The target is acylphosphatase from Drosophilinae.

Target sequence: MAEKMSCDFEIKGQVPKDAFEMFAVAQAKTLGLRGYITQISEDTYKGVLQGEGKVIEAFQKLITTAGEYVAAIKEFVIKNMKAIQEYTYKNFEVQLKK

Starting nanobody, numbered sequentially along its chain: DVQLVESGGGLVQAGGSLRLSCAASGFTLDDGFLFWGRQAPGKGREWVSGTYVPFDNIAYASSVKGRFTISRDNAKNTLYLQMNNLKPEDTALYYCAKIDLDDSLEMYWGQGTQVTVSS

The predicted pose of the binder on its target:
């Protein structure tokens, strides 16, 4: 059984918005993850990650151990991790406000 | 007994080029997430470039995109960073790292090689 996972995430930290979003997109795309990231306040980002669970955890580790952000990131929380039958995103993108 | 050893650093004038090597022993560079980072004096570590080997995907930090190229040679079990058009702000200790995508998510990194870019 292929374990396709989906989760929500939240990142808190005072980071440069454009640089951080591009960094997050680059890591997610490199790891083959799907979903999105969006800024919900000056210090808070949220989004969705879809992929294998261990790869989602690798993304979390990459974001929290990256040198330029390790001192600024206060939290990276994963919520609502669940198995899904089909991915509902085809890539990983910055989601502009709707 | 896994080990990553960087080499190829040195003193170079602005506009110059260097090629860094990261030799692996005790494991192969045919799987996992491999990356280069750097740490300037008095600064935190900065991610530079990475590759997820199973998909052969590559990414670069915006500050080096178009000037740096990551690559690897499986026969030599070595990861490379070609650095062109170097600038004084590229001065840093450069290190390579690997994250295994197993249940433990072990992270390995080397001790680094110094790059100094004079203006």
């Amino acid at each position: 059984m292929a374990e396709k996972m989906s989760c929500d995430f939240e990142i808190k930290g005072q980071v440069p918005k454009d640089a951080f979003e591009m960094f997050a997109v680059a890591q997610a795309k490199t790891l083959g993850l799907r979903g999105y990231i969006t800024q919900i306040s000056e210090d808070t980002y949220k989004g969705v990650l879809q992929g294998e669970g261990k790869v989602i955890e690798a993304f979390q580790k990459l974001i929290t151990t990256a040198g330029e952000y390790v001192a600024a990131i206060k939290e990276f929380v994963i919520k609502n991790m669940k198995a899904i039958q089909e991915y509902t995103y085809k890539n990983f993108e910055v989601q502009l406000k709707k | 007994d896994v080990q990553l050893v960087e080499s190829g650093g040195g003193l170079v004038q602005a506009g110059g080029s260097l090629r860094l090597s990261c030799a692996a022993s005790g494991f192969t560079l045919d799987d996992g997430f491999l990356f280069w980072g750097r740490q300037a004096p008095g600064k935190g570590r900065e991610w530079v470039s990475g590759t997820y080997v199973p998909f052969d995907n590559i990414a670069y930090a915006s500050s080096v995109k178009g000037r740096f190229t990551i690559s690897r040679d499986n026969a030599k079990n070595t990861l490379y960073l070609q650095m062109n058009n170097l600038k004084p702000e590229d001065t840093a200790l450069y290190y390579c790292a690997k994250i295994d995508l197993d249940d433990s998510l072990e992270m390995y990194w080397g001790q680094g090689t110094q790059v100094t870019v004079s203006s």

Every structure and binding outcome here is a prediction drawn from a modelled interface, and none is measured.

Trial 1 changes F to I at position 55, in the binder's CDR2, where the phenylalanine rests against target L31 and G32. The variant is predicted to bind more tightly than the starting design. The isoleucine only grazes target T30, L31 and G32, while binder L101 gains a contact with target V55. A smaller side chain here may let other loops settle more closely. This variant becomes the template, the best design so far, on which further edits are made.

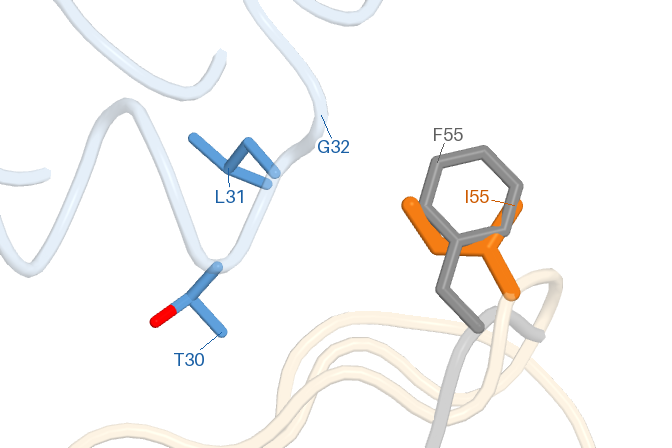
F to I at position 55 beside target T30, L31 and G32, with the old side chain gray, the new one orange and target residues blue. Dashes in these pictures mark polar contacts in a single prediction; only those that persist from model to model count as bonds in the text.

Trial 2 changes Y to I at position 52, a CDR2 residue that lies against target T30 and L31. Should the binder carry this edit, its affinity is expected to fall sharply. No reliable bound arrangement emerges. Isoleucine probably lacks the reach and broad face with which the ring covers this patch, and the template keeps Y52.

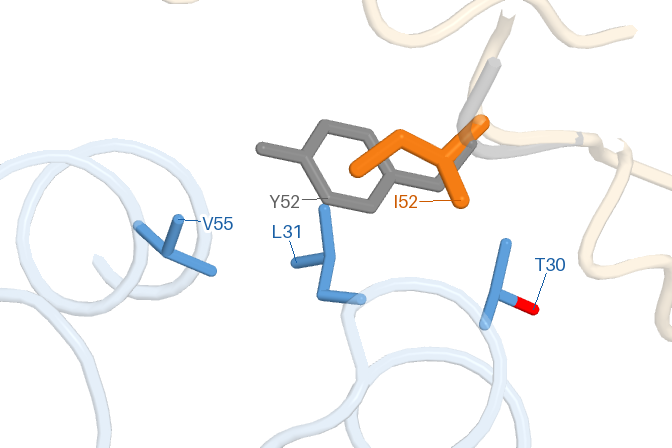
Y to I at position 52, with target T30, L31 and V55.

Trial 3 combines N to Q at position 57, D to Q at position 103 and L to F at position 105. In CDR2, N57 hydrogen-bonds to the backbone of target K29 and touches T30. In CDR3, D103 skims target K54, while L105 meets target E57 and A58 and makes a backbone hydrogen bond to K61. In this binder, the combination greatly reduces predicted binding and is dropped. The complex cannot be modelled with confidence. A longer amide could misplace a hydrogen bond, or the ring could crowd the target helix, but the effects cannot be separated.

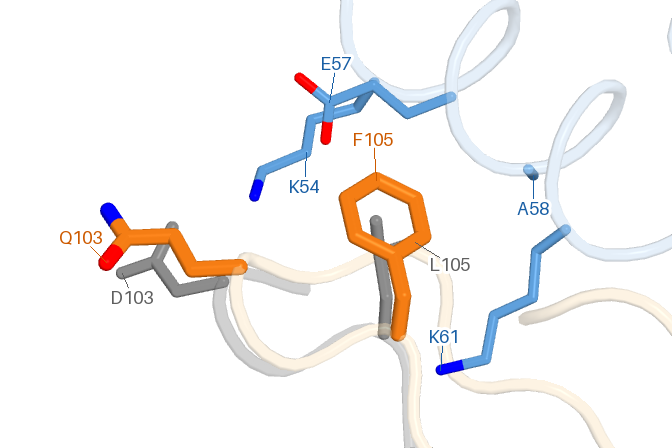
L to F at position 105 and D to Q at position 103, laid onto the template's pose, with target K54, E57, A58 and K61.

Trial 4 changes N to E at position 57, replacing the amide that bonds to the backbone of target K29 and sits against T30. Relative to the template, the edit is predicted to be detrimental to binding. The glutamate still touches target T30, but the hydrogen bond is gone, and binder L101 loses target V55. Unlike an amide, a carboxylate cannot donate a hydrogen bond to a backbone carbonyl, which may explain the cost. The template keeps N57.

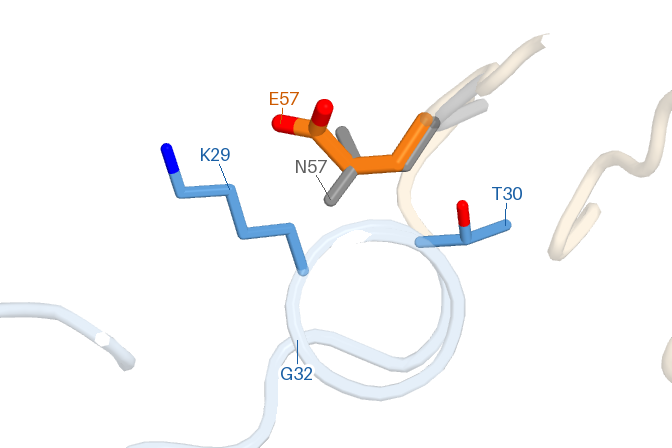
N to E at position 57, with target K29, T30 and G32.

Trial 5 changes D to E at position 103, which has only glancing contact with target K54. Predicted binding under this edit is roughly preserved. The glutamate is just as marginal a partner for that lysine, although binder W109 picks up target A66. Keeping the same charge at the rim of the interface probably changes little, and the template stays as it is.

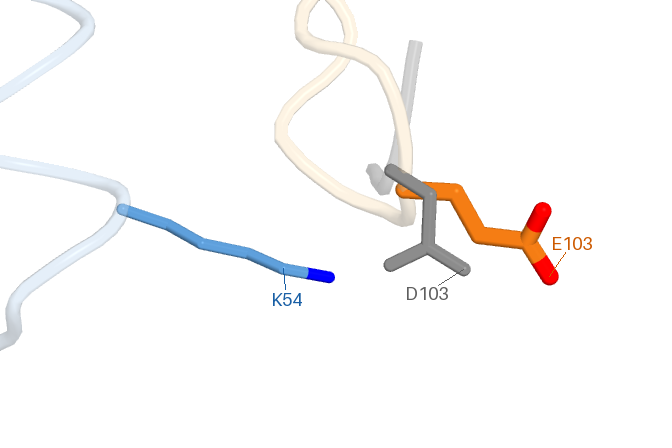
D to E at position 103, with target K54.

Trial 6 changes F to L at position 35 in CDR1, where the ring contacts target L62 and A66. Introduced into the template, the edit produces little net change in computed binding. Leucine hardly reaches either residue, and the backbone hydrogen bond between binder R45 and target E68 disappears. Meanwhile binder M107 gains target A66, and binder W109 gains target T65 and A66. These gains plausibly offset the losses. The edit is not carried forward.

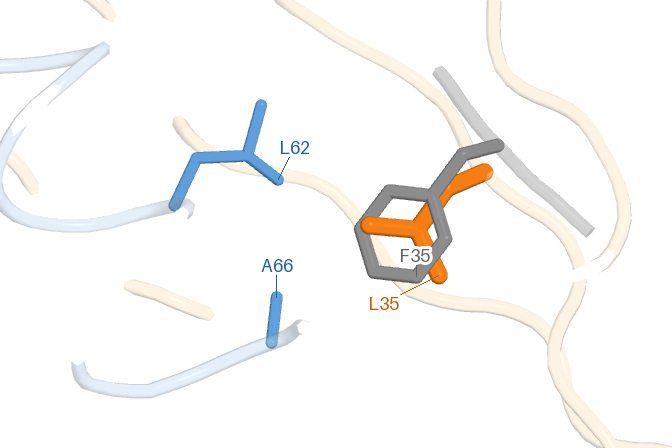
F to L at position 35, with target L62 and A66.

Trial 7 changes L to N at position 101 in CDR3, where the leucine lies against target V55 and A58. The variant is predicted to bind more loosely than the template. Asparagine gives up both contacts and merely brushes target K54, though binder M107 gains target A66. A polar amide seems a poor match for this small nonpolar patch, so the template keeps L101.

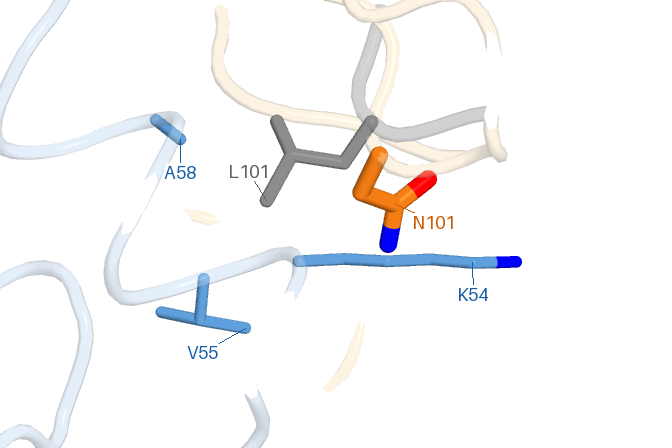
L to N at position 101, with target K54, V55 and A58.

Trial 8 combines F to V at position 33, T to I at position 51 and L to P at position 105. F33, in CDR1, contacts target T30, L31 and L62, and T51, in CDR2, grazes target T30. Binder L105 touches target E57 and A58 and makes its backbone hydrogen bond to K61. Should the binder carry all three, its affinity is expected to hold about steady.

The binder shifts on the target. Its V33 retains only target L62, its I51 still grazes target T30, and its P105 meets target K61 and T65. Binder Y52, A59 and L101 gain target V55, K29 and K61, respectively. Binder R45 loses its bond to target E68, and binder W47 and N57 lose their packing against target Q27 and T30, respectively. So much rearrangement with so little net effect suggests opposing contributions. The template is unchanged.

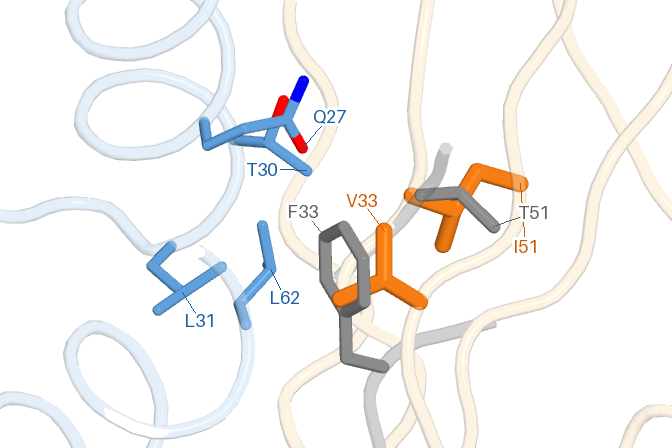
F to V at position 33 and T to I at position 51, with target Q27, T30, L31 and L62.

Trial 9 changes F to V at position 33 alone, removing the ring that touches target T30, L31 and L62. In this binder, the edit greatly boosts predicted binding. Valine keeps only target L62, while binder Y52 now reaches target V55. The ring may have been propping the surfaces apart, so a residue that touches more is not always a better fit. The comparison also implies that the other two edits of trial 8, taken together, cancel this benefit. V33 joins I55 in the template.

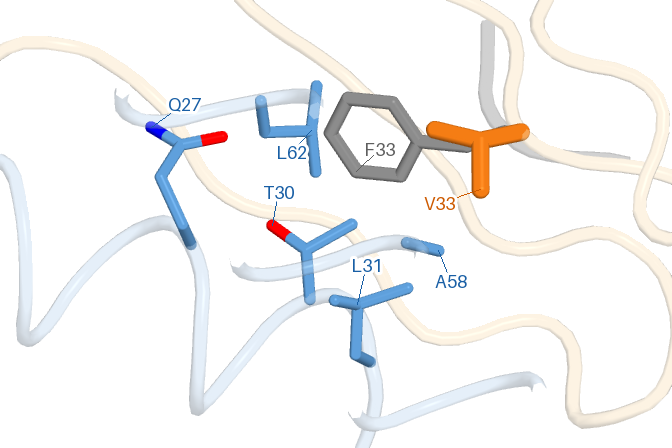
F to V at position 33, with target Q27, T30, L31, A58 and L62.

Trial 10 combines T to I at position 51, L to I at position 101 and L to P at position 105. Binder T51 skims target T30, and binder L101 covers target K54, V55 and A58. Binder L105 lies along target K54, E57 and A58, with a backbone hydrogen bond to K61. Relative to the template, the set is predicted to be highly detrimental, and it is discarded. Binder I51 remains marginal, I101 loses target V55, and P105 retains the hydrogen bond but touches only target K61. Binder A59 loses target A26, while binder E46 moves away from the like charge of target E68. Thinner CDR3 packing is a plausible cause, though no single edit is isolated.

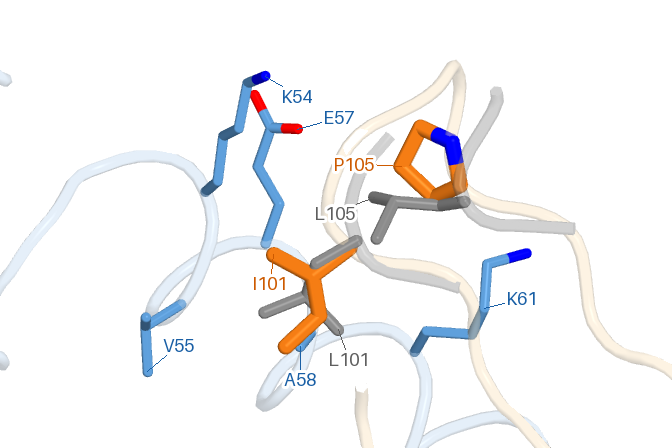
L to P at position 105 and L to I at position 101, with target K54, V55, E57, A58 and K61.

Trial 11 changes T to Y at position 51, where the threonine scarcely reaches target T30. Modelled binding under this edit is impaired. Tyrosine makes no better contact there. Binder N57 gains a hydrogen bond to the backbone of target T30, but binder L101 loses target V55 and A58. The bulky ring may act indirectly, by changing how the loops sit. The template keeps T51.

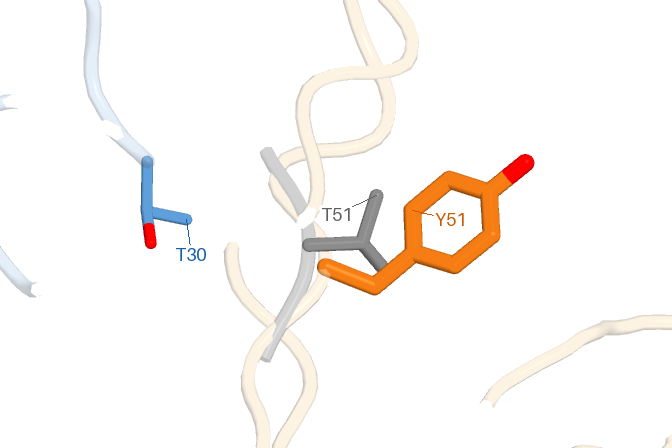
T to Y at position 51, with target T30.

Trial 12 changes L to I at position 105, which contacts target K54, E57 and A58 and bonds through its backbone to K61. Introduced into the template, the edit produces a predicted loss in binding. Isoleucine touches only target E57 and K61, the hydrogen bond is absent, and binder V33 loses target L62. The two side chains are isomers, so shape is the likely issue, with branching next to the backbone fitting this helix less well. The template keeps L105.

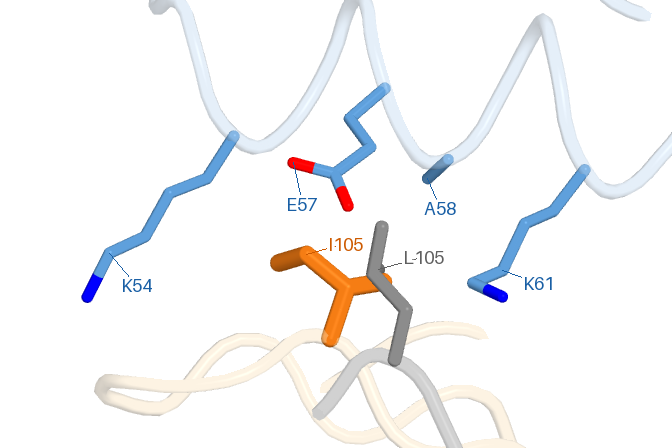
L to I at position 105, with target K54, E57, A58 and K61.

Trial 13 combines A to E at position 59, L to V at position 101 and D to R at position 103. A59, in CDR2, touches target A26. Binder L101 covers target K54, V55 and A58, and binder D103 brushes target K54. The variant is predicted to bind more tightly than the template.

Binder E59 extends across target A26, K29 and T30, binder V101 keeps target K54 and A58, and binder R103 has no consistent partner. Binder L105 loses its hydrogen bond to target K61. The wider reach of the glutamate may help, as may its negative charge near a lysine, although no salt bridge appears. No edit can take the credit alone, and all three enter the template.

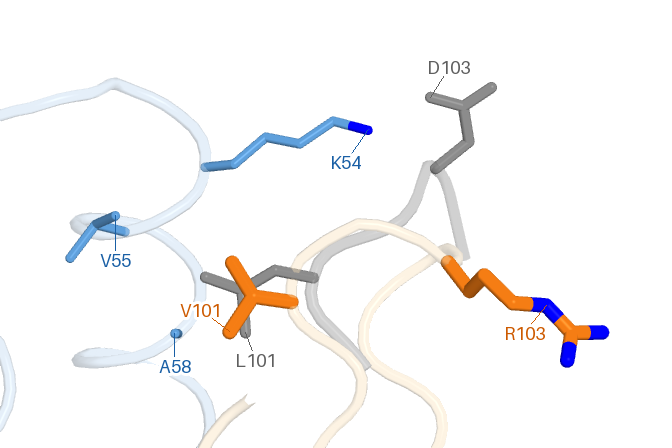
L to V at position 101 and D to R at position 103, with target K54, V55 and A58.

Trial 14 changes I to D at position 99, a CDR3 residue seated against target K61 and L62. Should the binder carry this edit, its affinity is expected to drop steeply. The aspartate forms a salt bridge with target K61 but loses L62, and the binder shifts. Binder L105 leaves target E57 and A58, and binder M107 leaves target T65. The salt bridge apparently cannot repay the lost packing and the cost of stripping water from a charge. The template keeps I99.

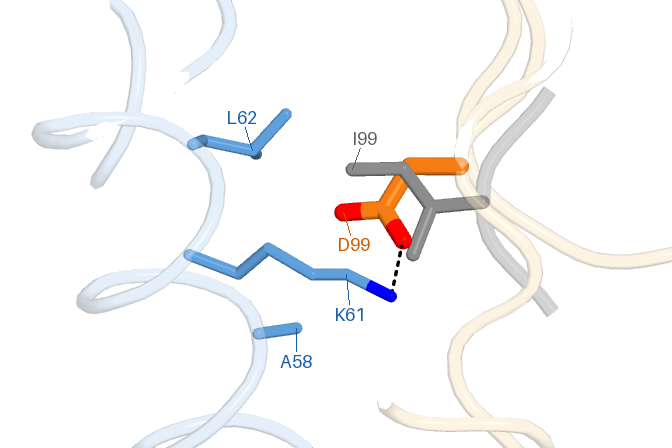
I to D at position 99, with target A58, K61 and L62.

Trial 15 combines N to R at position 57, E to A at position 59 and L to P at position 105. Binder N57 bonds to the backbone of target K29 and touches T30. Binder E59 spans target A26, K29 and T30, and binder L105 lies along target E57, A58 and K61. In this binder, the edits sharply reduce predicted binding and are not kept. The binder's placement becomes uncertain, perhaps because its hold on two helices is disturbed at once.

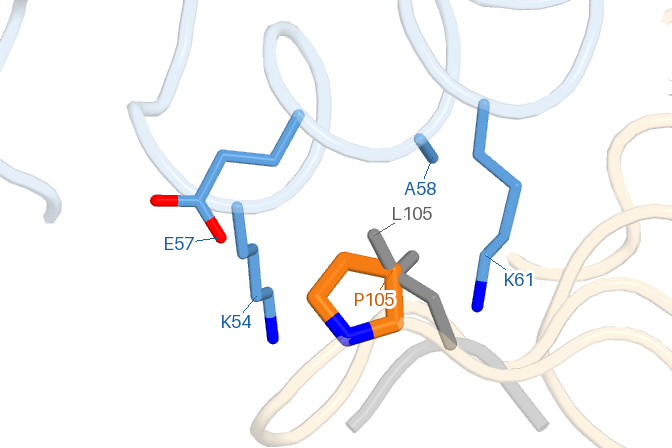
L to P at position 105, with target K54, E57, A58 and K61.

Trial 16 combines E to D at position 59, I to R at position 99 and L to V at position 105. Binder E59 touches target A26, K29 and T30, binder I99 meets target K61 and L62, and binder L105 meets target E57, A58 and K61. Relative to the template, the combination is expected to be very damaging to binding. There is no dependable complex to inspect. Arginine may be repelled by target K61, and the two shorter side chains may lose reach, but their shares are unknown. The template stands.

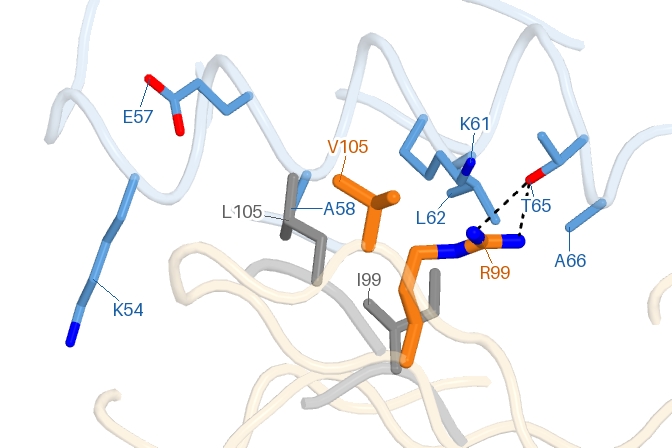
I to R at position 99 and L to V at position 105, with target K54, E57, A58, K61, L62, T65 and A66.

Trial 17 changes N to R at position 57 alone, where the asparagine bonds to the backbone of target K29 and rests on T30. Predicted binding under this edit is impaired. Arginine keeps both interactions and adds target G32, while binder I55 gains target L31. These contacts do not explain the loss. The template keeps N57.

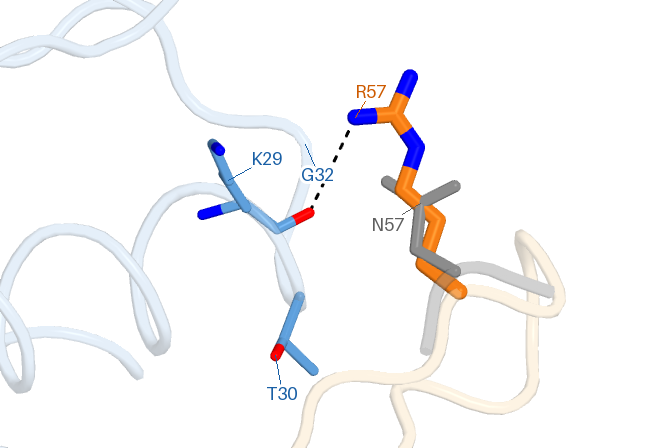
N to R at position 57, with target K29, T30 and G32.

Trial 18 changes Y to V at position 52, whose ring now spans target T30, L31 and V55. Introduced into the template, the edit produces a large loss in computed binding. As with isoleucine in trial 2, the binder finds no well-defined placement. A short, branched side chain probably cannot bridge the two target helices as tyrosine does. The template keeps Y52.

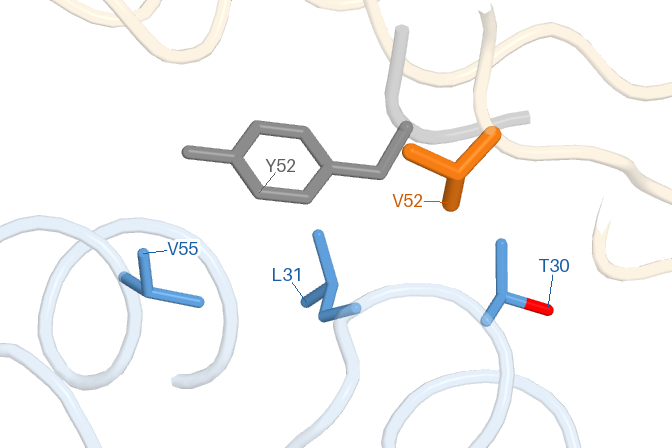
Y to V at position 52, with target T30, L31 and V55.

Trial 19 combines V to W at position 33, Y to I at position 52 and M to Q at position 107. Binder V33 touches target L62, binder Y52 covers target T30, L31 and V55, and M107, in CDR3, lies against target K61 and T65. The variant is predicted to bind far more loosely than the template and is set aside. Its contacts cannot be assigned reliably. Losing the tyrosine could be enough, given trial 2, though bulk at position 33 and polarity at position 107 may contribute.

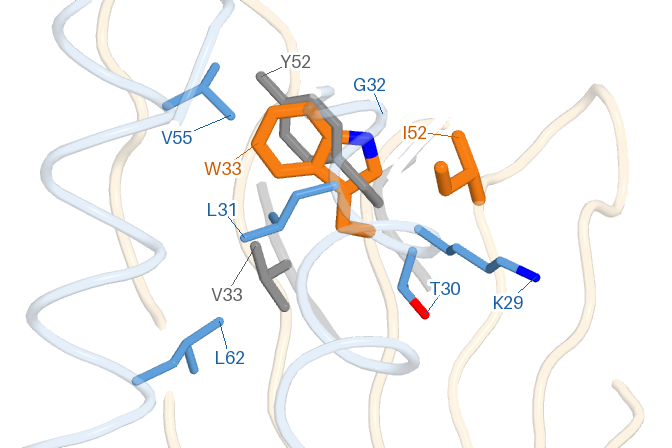
Y to I at position 52 and V to W at position 33, with target K29, T30, L31, G32, V55 and L62.

The best design overall is the template from trial 13. It carries F to V at position 33, F to I at position 55, A to E at position 59, L to V at position 101 and D to R at position 103. Its interface is modelled with confidence, and it is predicted to bind far better than the start.

Final sequence: DVQLVESGGGLVQAGGSLRLSCAASGFTLDDGVLFWGRQAPGKGREWVSGTYVPIDNIEYASSVKGRFTISRDNAKNTLYLQMNNLKPEDTALYYCAKIDVDRSLEMYWGQGTQVTVSS

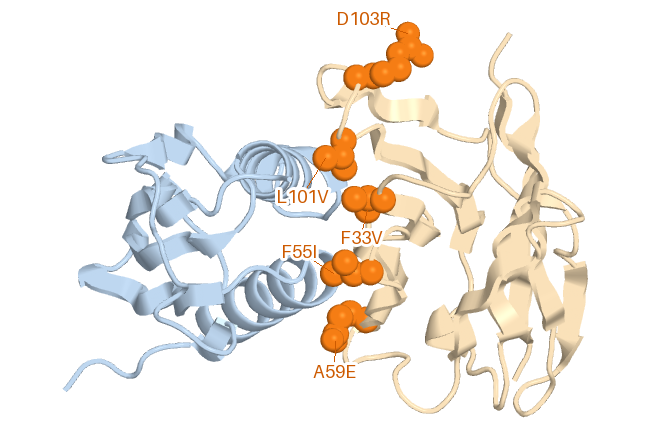
The whole final complex, with the target pale blue, the binder pale orange and the side chains that differ from the start as orange spheres.

Against this target, the predictions favor a binder that fits closely over two helices. On the helix bearing target A26 to L31, they favor tyrosine at binder position 52, which also reaches across to target V55, and asparagine at position 57, which bonds to the backbone of target K29. Glutamate at binder position 59 covers the same helix, although its support comes only from combined edits. The binder's framework also takes part, with W47 against target F23, A26, Q27 and A66, and R45 in a backbone hydrogen bond with target E68. Neither is tested by an edit.

Along the helix from target K54 to A66, the predictions favor nonpolar binder side chains of particular shapes: isoleucine at 99, leucine at 105, and leucine or, alongside the other edits of trial 13, valine at 101. Binder F35 and M107 extend this surface, with leucine tolerated at 35, while position 103 appears peripheral. Smaller residues are favored at binder positions 33 and 55, where valine and isoleucine each outperform phenylalanine, by a wide margin at 33.

The predictions argue against short aliphatic residues at binder position 52, tyrosine at 51, glutamate or arginine at 57, asparagine at 101, and even as mild a swap as isoleucine at 105. They also disfavor a charge at 99, where nonpolar packing appears to be worth more than a salt bridge.